Researcher: The target is a CdiI immunity protein domain-containing protein from Comamonadaceae.

Target sequence: MRFELIDHLTKVYFGQDADILFGETGAEIMASYRESSTPAELAALRAEIADYLGSHDDVEAAFARDFPRDYIPEDFGTSAKQFLDSVLAAVQ

Starting nanobody sequence: EVQLQESGGGLVQAGGSLRLSCAASGSTFGIILMGWYRQAPGKQREVVAVIQNNGGTRYVDSVKGRFTISRDNAKNTVYLQMNSLKPEDTAVYYCNVIRSAGFGGDEWGKGTLVTVSS

Co-folded model of the target and the binder:
Amino acid sequence: MRFELIDHLTKVYFGQDADILFGETGAEIMASYRESSTPAELAALRAEIADYLGSHDDVEAAFARDFPRDYIPEDFGTSAKQFLDSVLAAVQ
Amino acid sequence: EVQLQESGGGLVQAGGSLRLSCAASGSTFGIILMGWYRQAPGKQREVVAVIQNNGGTRYVDSVKGRFTISRDNAKNTVYLQMNSLKPEDTAVYYCNVIRSAGFGGDEWGKGTLVTVSS
């Protein structure tokens, strides 16, 4: 799967029970993600996001279709671009 | 493939205690979180308690102070100590693991019934 890491992130870390499982804010959730990830996995996620952003003319429509999220914390915004930028900032 | 086996359920009076166990066997690579969920009759399955690989724990508010999750890494076993049980804790309790990308999805146990009588 080309976007396996984005799919896993959105379905698991930003899924139905995200606030109990990983944290209430996007920053807390991404701290949990970093704690369970190797540097190579973090680099792979950054590369996947860059690939996704470069592969779609309408990122908002594509992301809403491909990777719906059950948990949308306020600190990461509501748009796909805001979310993906916030994830990138968290895994630098 | 990981296999999960729950035990320790039963019938207990309100105010009583039970200790649930979940033994994980098979392929245990890629586990990032282990936890307990419960499903009462007519309700959706809900998270109860989770424990991360680093030992960090989280609880749903309704069980804080009464339930304690712990793990024995040598035995690949997670426990749920349930104290001060209430009739509303009556449910089938399920063990679950969450794995990192590339190791498959969620894994669930078969469940163990806890009945708390008033």

Modeller: All structures and binding outcomes here are a model's predictions, computed rather than measured.

Researcher: The first variant makes the change G56->R in the binder's CDR2. How does it fare?

Modeller: It is more likely to bind than the starting design, by the model. Glycine makes no lasting contact with the target, and arginine only grazes the target's S32. So light a touch does not explain the gain, though a positive charge may suit a site rich in acidic residues. This variant becomes the incumbent, the design on which further changes are made.

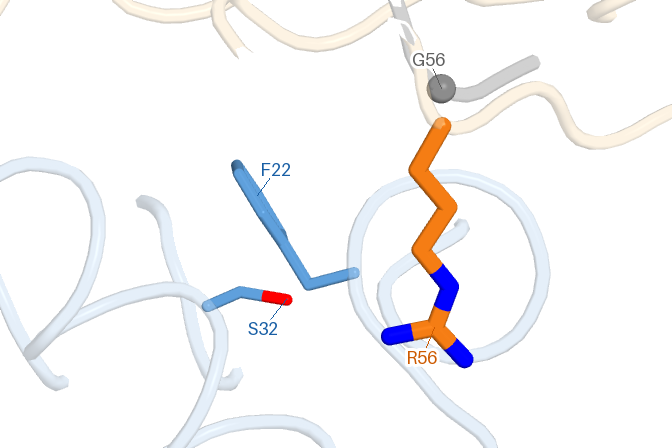
G56->R beside target residues F22 and S32, with the old side chain in gray, the new one in orange and the target's residues in blue. Dashes in these pictures mark polar contacts in a single prediction; a bond that most other predictions lack is treated as absent in the text.

Researcher: What about A101->L, in CDR3?

Modeller: The model finds it less likely to bind than the incumbent. Alanine rests against the target's H8 and hydrogen bonds to it through its own backbone. Leucine spreads across the target's E4, L5 and H8 without that bond, while the binder's I98 gains contact with the target's L21. Touching more residues does not help here, perhaps because leucine is too bulky for the loop to sit well against this helix. A101 stays.

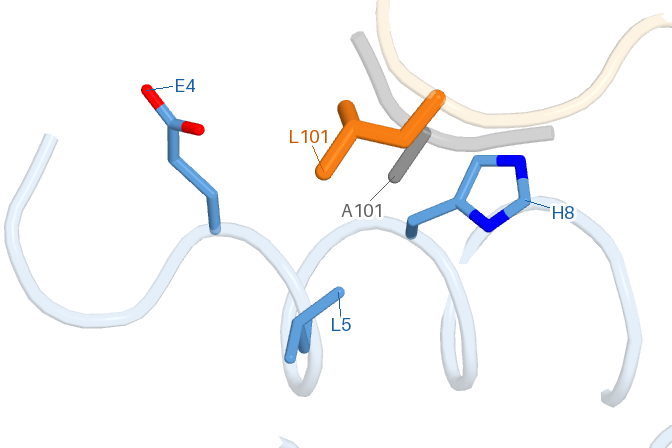
A101->L with target residues E4, L5 and H8.

Researcher: And R99->L, in the same loop?

Modeller: The predicted likelihood of binding is about the same. Arginine and leucine both form a hydrogen bond to the target's H8 through the binder's main chain. The side chain seems to contribute little, which would explain why a charged residue can give way to a nonpolar one. The incumbent keeps R99.

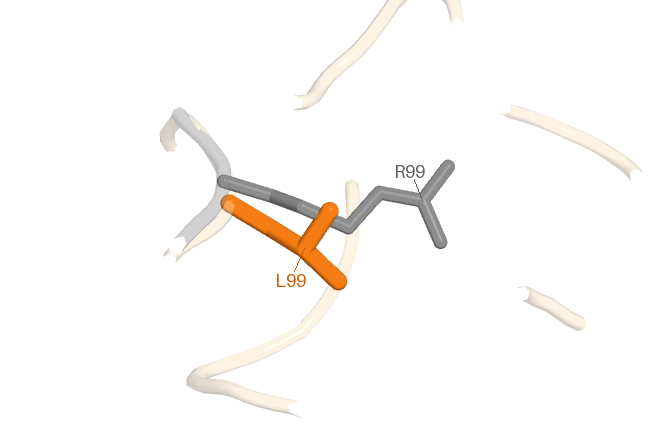
R99->L, with no target residue near enough to be drawn.

Researcher: What does A101->G do?

Modeller: It makes the design far less likely to bind, by the model. Alanine's close contact and backbone hydrogen bond with the target's H8 give way to a faint brush against E4 and H8. Elsewhere, the binder's Q52 loses its hydrogen bond to the target's S32, and its I98 picks up the target's V12. Glycine removes the methyl group and frees the backbone, so the loop probably loses both a snug fit and some stiffness. Alanine is retained.

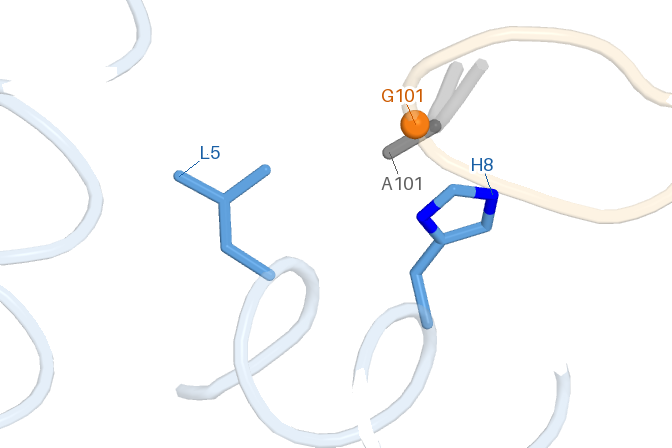
A101->G with target residues L5 and H8.

Researcher: How does L33->I + R58->L compare, with one change in CDR1 and the other in CDR2?

Modeller: Binding is predicted to be far less likely. The binder's L33 lies against the target's hydrophobic L21 and F22, whereas isoleucine reaches only F22. At binder position 58, arginine's contact with the target's I20 is exchanged for leucine's contact with L21. The framework residue V47 also loses touch with the target's D17. Either change could be responsible for the drop, and neither is carried forward.

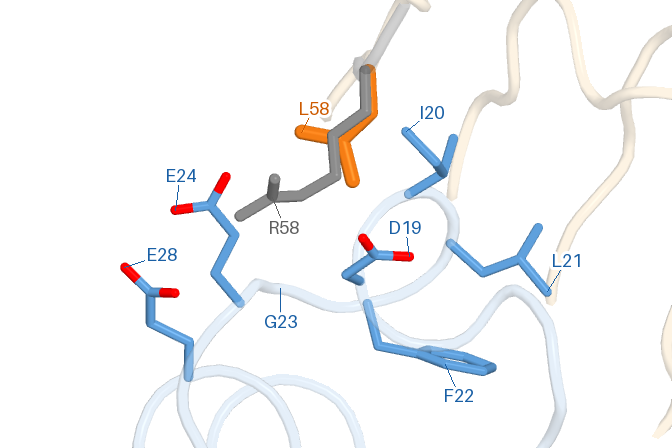
R58->L beside the target's D19 to E24 stretch and E28.

Researcher: What happens with R58->P alone?

Modeller: By the model, that variant is less likely to bind. Proline still meets the target's I20, as arginine does. The binder's I98 gains contact with the target's V12, but its Q52 no longer hydrogen bonds to the target's S32. Proline lacks arginine's reach and charged tip, and it constrains the backbone, any of which could matter. The incumbent is unchanged.

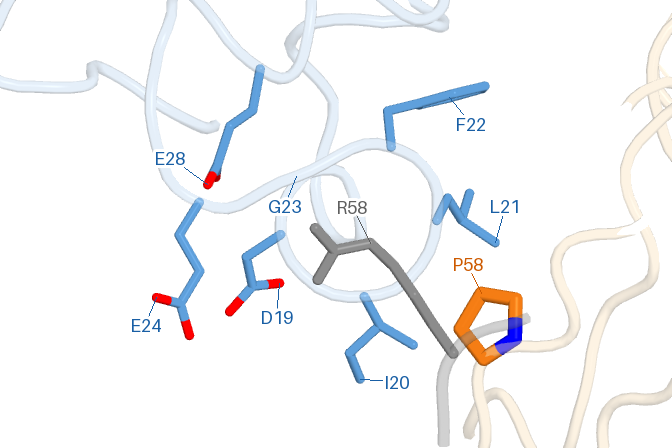
R58->P with nearby target residues, including D19, I20, L21 and F22.

Researcher: Staying in CDR2, what about N54->S?

Modeller: This one comes out more likely to bind in the model. Asparagine hydrogen bonds to the target's E35, and serine keeps that bond while also nestling against the glutamate. Its neighbours engage too: the binder's Q52 settles against the target's S32, and its N53 both touches and hydrogen bonds to the target's S36. A shorter donor plausibly lets the loop draw closer to this helix. The new incumbent carries G56->R + N54->S.

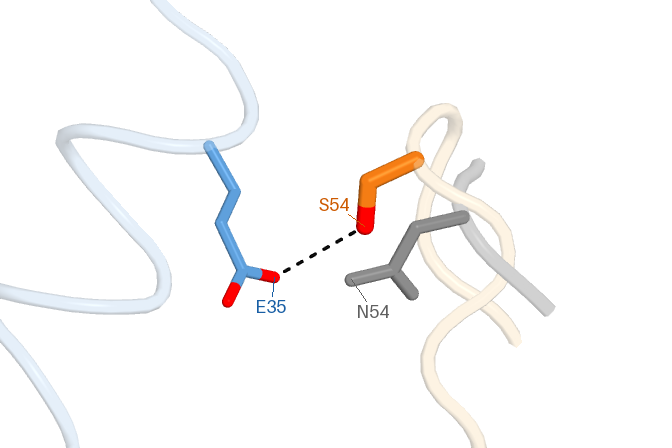
N54->S with target residue E35.

Researcher: How does L33->I do by itself on that design?

Modeller: It leaves the design less likely to bind, according to the model. Isoleucine touches the target's L21 and F22, just as leucine does. However, the contacts that the binder's Q52 and N53 have just gained with the target's S32 and S36 disappear. Q52 now bonds to the backbone of the target's L21, a residue the binder's I98 also meets. Isoleucine branches closer to the main chain, and that shape may shift how the neighbouring loop sits. L33 stays.

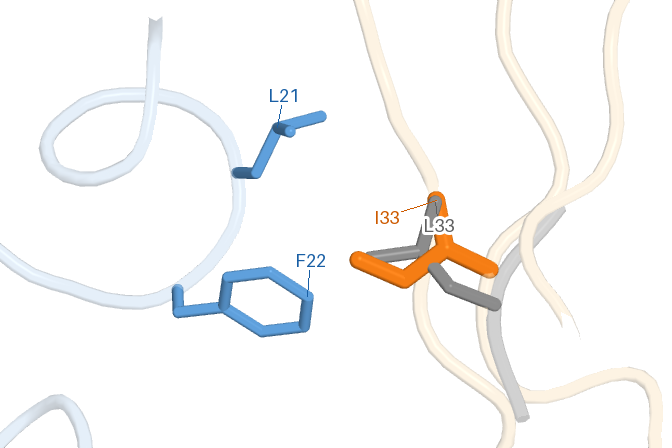
L33->I with target residues L21 and F22.

Researcher: What is the result for I32->N + R58->L, in CDR1 and CDR2?

Modeller: The model rates it far less likely to bind and cannot place the binder reliably, so there are no new contacts to describe. In the incumbent, I32 lies against the target's Y13 and S36, and R58 against its I20 and F22. A polar asparagine may be a poor partner for the tyrosine ring, but its effect cannot be separated from that of losing arginine. Both changes are dropped.

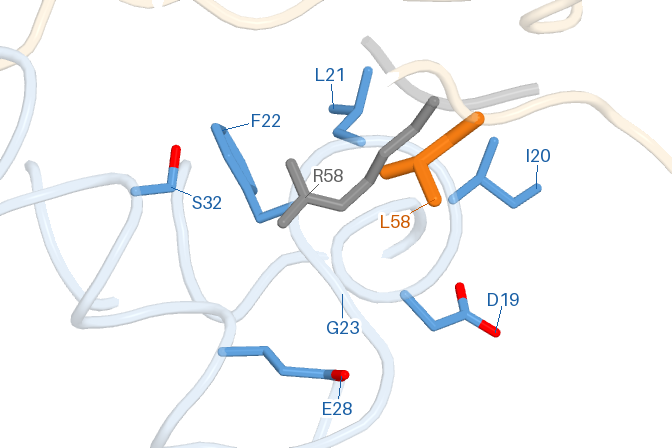
R58->L beside the target's D19 to G23 stretch, E28 and S32.

Researcher: And R58->S + G102->F, which pairs CDR2 with CDR3?

Modeller: That pair is less likely to bind, by the model. Serine stays against the target's I20 and hydrogen bonds to its backbone, but lacks arginine's contact with F22. At binder position 102, glycine's backbone hydrogen bond to the target's E4 is replaced by phenylalanine leaning on L5 and E41.

The binder's Q52 and N53 again loosen from the target's S32 and S36, while Q52 finds the backbone of the target's L21 and the binder's I98 meets V12. The new contacts apparently do not make up for the losses, though neither change can be blamed alone. The incumbent stands.

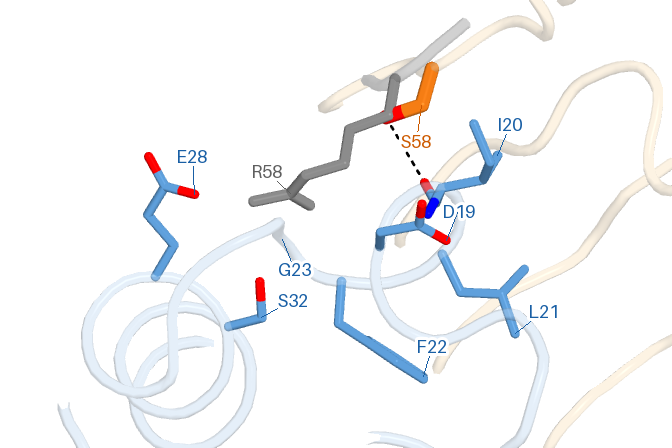
R58->S with nearby target residues, including D19, I20, L21 and F22.

Researcher: What does S54->D do in CDR2?

Modeller: Binding becomes far less likely in the prediction. Serine's hydroxyl can donate a hydrogen bond to the target's E35, whereas aspartate puts a negative charge beside that negative glutamate. Repulsion is the likely cause. Consistent with that, the binder's Q52 no longer rests on the target's S32 and its N53 lets go of S36, although Q52 gains a bond to the target's L21 backbone. Serine is kept.

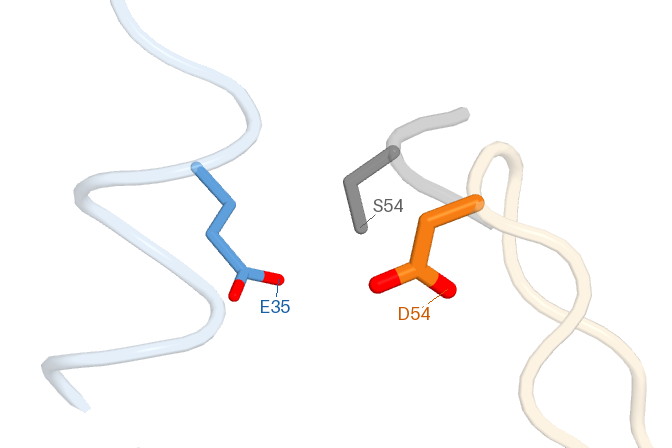
S54->D with target residue E35.

Researcher: Back in CDR1, how about L33->Y?

Modeller: The model makes this variant far less likely to bind. Tyrosine preserves leucine's contacts with the target's L21 and F22 and adds a hydrogen bond to the L21 backbone, and the binder's I98 also reaches that leucine. Yet Q52 and N53 in CDR2 lose their close fit with the target's S32 and S36. The larger ring may be accommodated only at that loop's expense. Taken with isoleucine, this suggests that leucine's particular shape matters, and it remains in place.

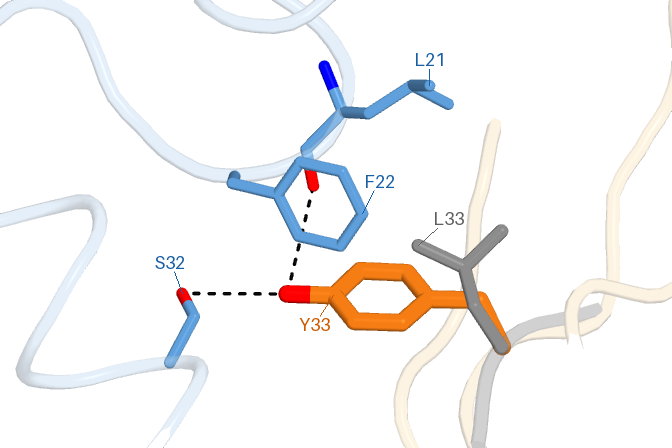
L33->Y with target residues L21, F22 and S32.

Researcher: How does R58->K compare?

Modeller: It is predicted to be less likely to bind. Lysine touches the target's I20 but not F22, where arginine spans both, and the binder's Q52 and N53 again give up contacts with the target's S32 and S36. Since lysine is also positive, charge alone seems insufficient. Arginine's longer side chain and flat guanidinium group may fit this surface better. R58 is retained.

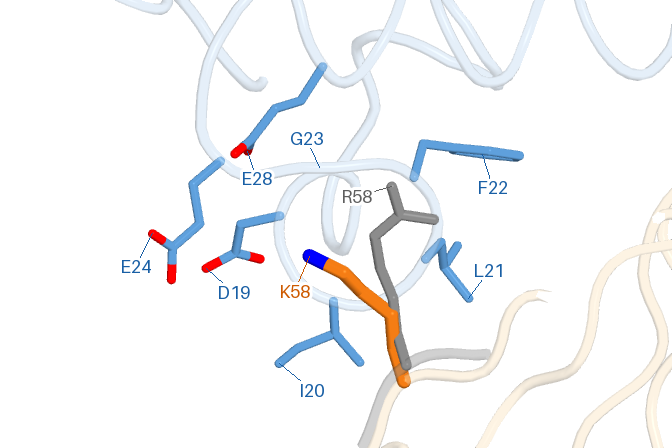
R58->K beside the target's D19 to E24 stretch and E28.

Researcher: And R58->T?

Modeller: Far less likely to bind, by the model. Threonine also holds on to the target's I20 and misses F22. The binder's Q52 loses both its fit against the target's S32 and a hydrogen bond to it, gaining one to the L21 backbone, and its N53 loses the bond to the target's S36. A short, branched, neutral residue offers neither reach nor charge, which may be why it costs more than lysine. The incumbent stays as it is.

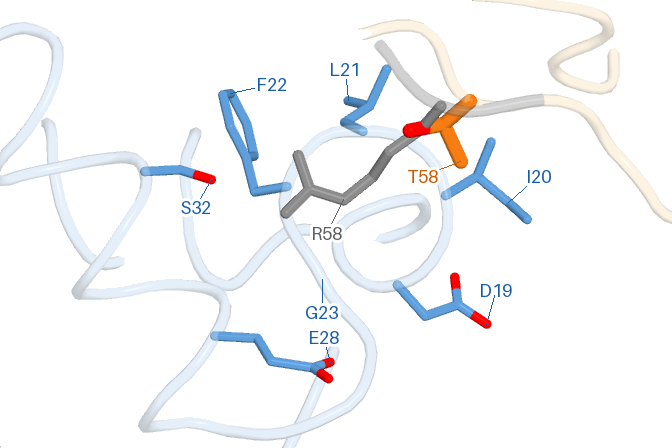
R58->T with nearby target residues, including I20, L21, F22 and S32.

Researcher: What comes of Q52->H + S100->K, in CDR2 and CDR3?

Modeller: Together they make binding more likely in the model. Glutamine rests on the target's S32 and hydrogen bonds to it, whereas histidine lies against the target's F22 and bonds to the L21 backbone. The binder's S100 only skims the target's H8, but lysine stretches along the target's E41, forms a salt bridge with it and hydrogen bonds to the S36 backbone.

Around them, the binder's R56 gains a hydrogen bond to the target's S32, and its R58 bonds to the target's backbone at D19 and I20. The binder's I32 and N53 both lose the target's S36, so those contacts appear dispensable here. Ring contact and charge pairing are both plausible benefits, but the credit cannot be divided. Both changes join the incumbent.

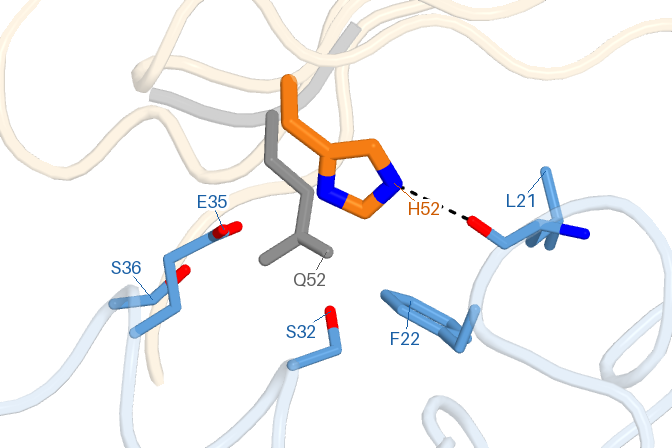
Q52->H with target residues L21, F22, S32, E35 and S36.

Researcher: What about A101->P in CDR3?

Modeller: The model finds it about as likely to bind as the incumbent. Alanine now rests against the target's E4 and H8, with its backbone hydrogen bond to H8. Proline, which has no backbone NH, lacks that bond but covers the target's E4, L5 and H8. Leucine touches the same residues and fares worse, so a compact side chain seems to matter more than the bond itself. A101 stays.

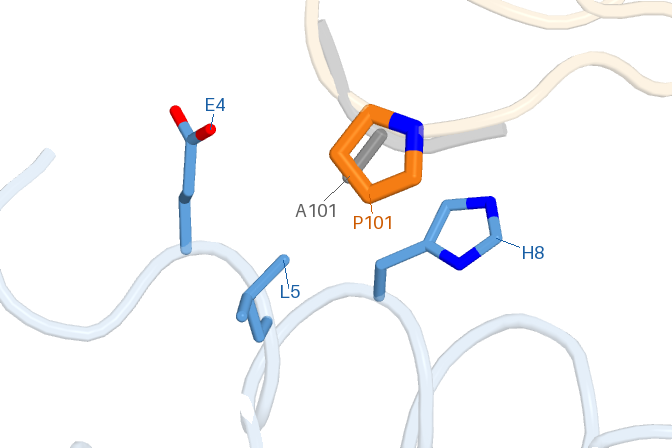
A101->P with target residues E4, L5 and H8.

Researcher: Which design is best overall?

Modeller: The incumbent carrying Q52->H + N54->S + G56->R + S100->K. By the model, it is far more likely to bind than the starting design, and its interface is predicted with confidence.

Final sequence: EVQLQESGGGLVQAGGSLRLSCAASGSTFGIILMGWYRQAPGKQREVVAVIHNSGRTRYVDSVKGRFTISRDNAKNTVYLQMNSLKPEDTAVYYCNVIRKAGFGGDEWGKGTLVTVSS

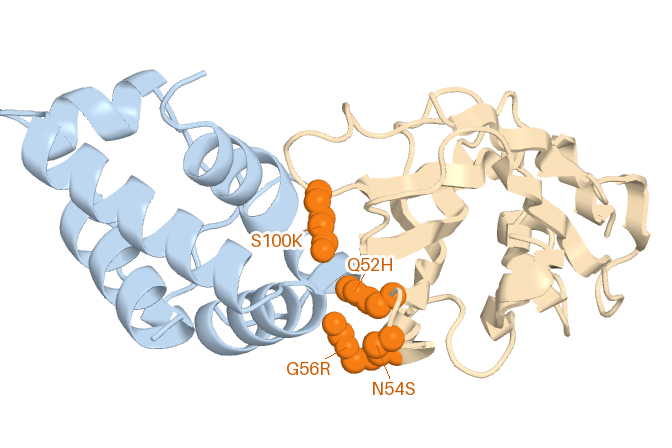
The whole final complex, with the target in pale blue, the binder in pale orange and the side chains that differ from the start as orange spheres.

Researcher: What does this target want from a binder?

Modeller: The predictions favor nonpolar side chains over the target's V12, Y13, I20, L21 and F22, supplied by the binder's I98, I32, V47, V50 and L33 respectively. Only position 33 among these is varied alone, and leucine does better there than isoleucine or tyrosine. At binder position 58 they favor arginine, which covers the target's I20 and F22 and bonds to the nearby backbone. Every variant that replaces it fares worse.

Around that patch, they favor hydrogen bond donors and positive charges facing the target's glutamates: a small serine at 54 and arginine at 56 for E35, and lysine at 100 for E41. That lysine is supported only together with histidine at 52, which lies against the target's F22. Along the target's E4 and H8, CDR3 makes backbone hydrogen bonds and suits a compact alanine or proline at 101, while position 99 tolerates leucine.

The predictions argue against a negative charge at 54, glycine or a bulky leucine at 101, and reshaping the side chains at 33 or 58, even when the replacement adds a contact of its own.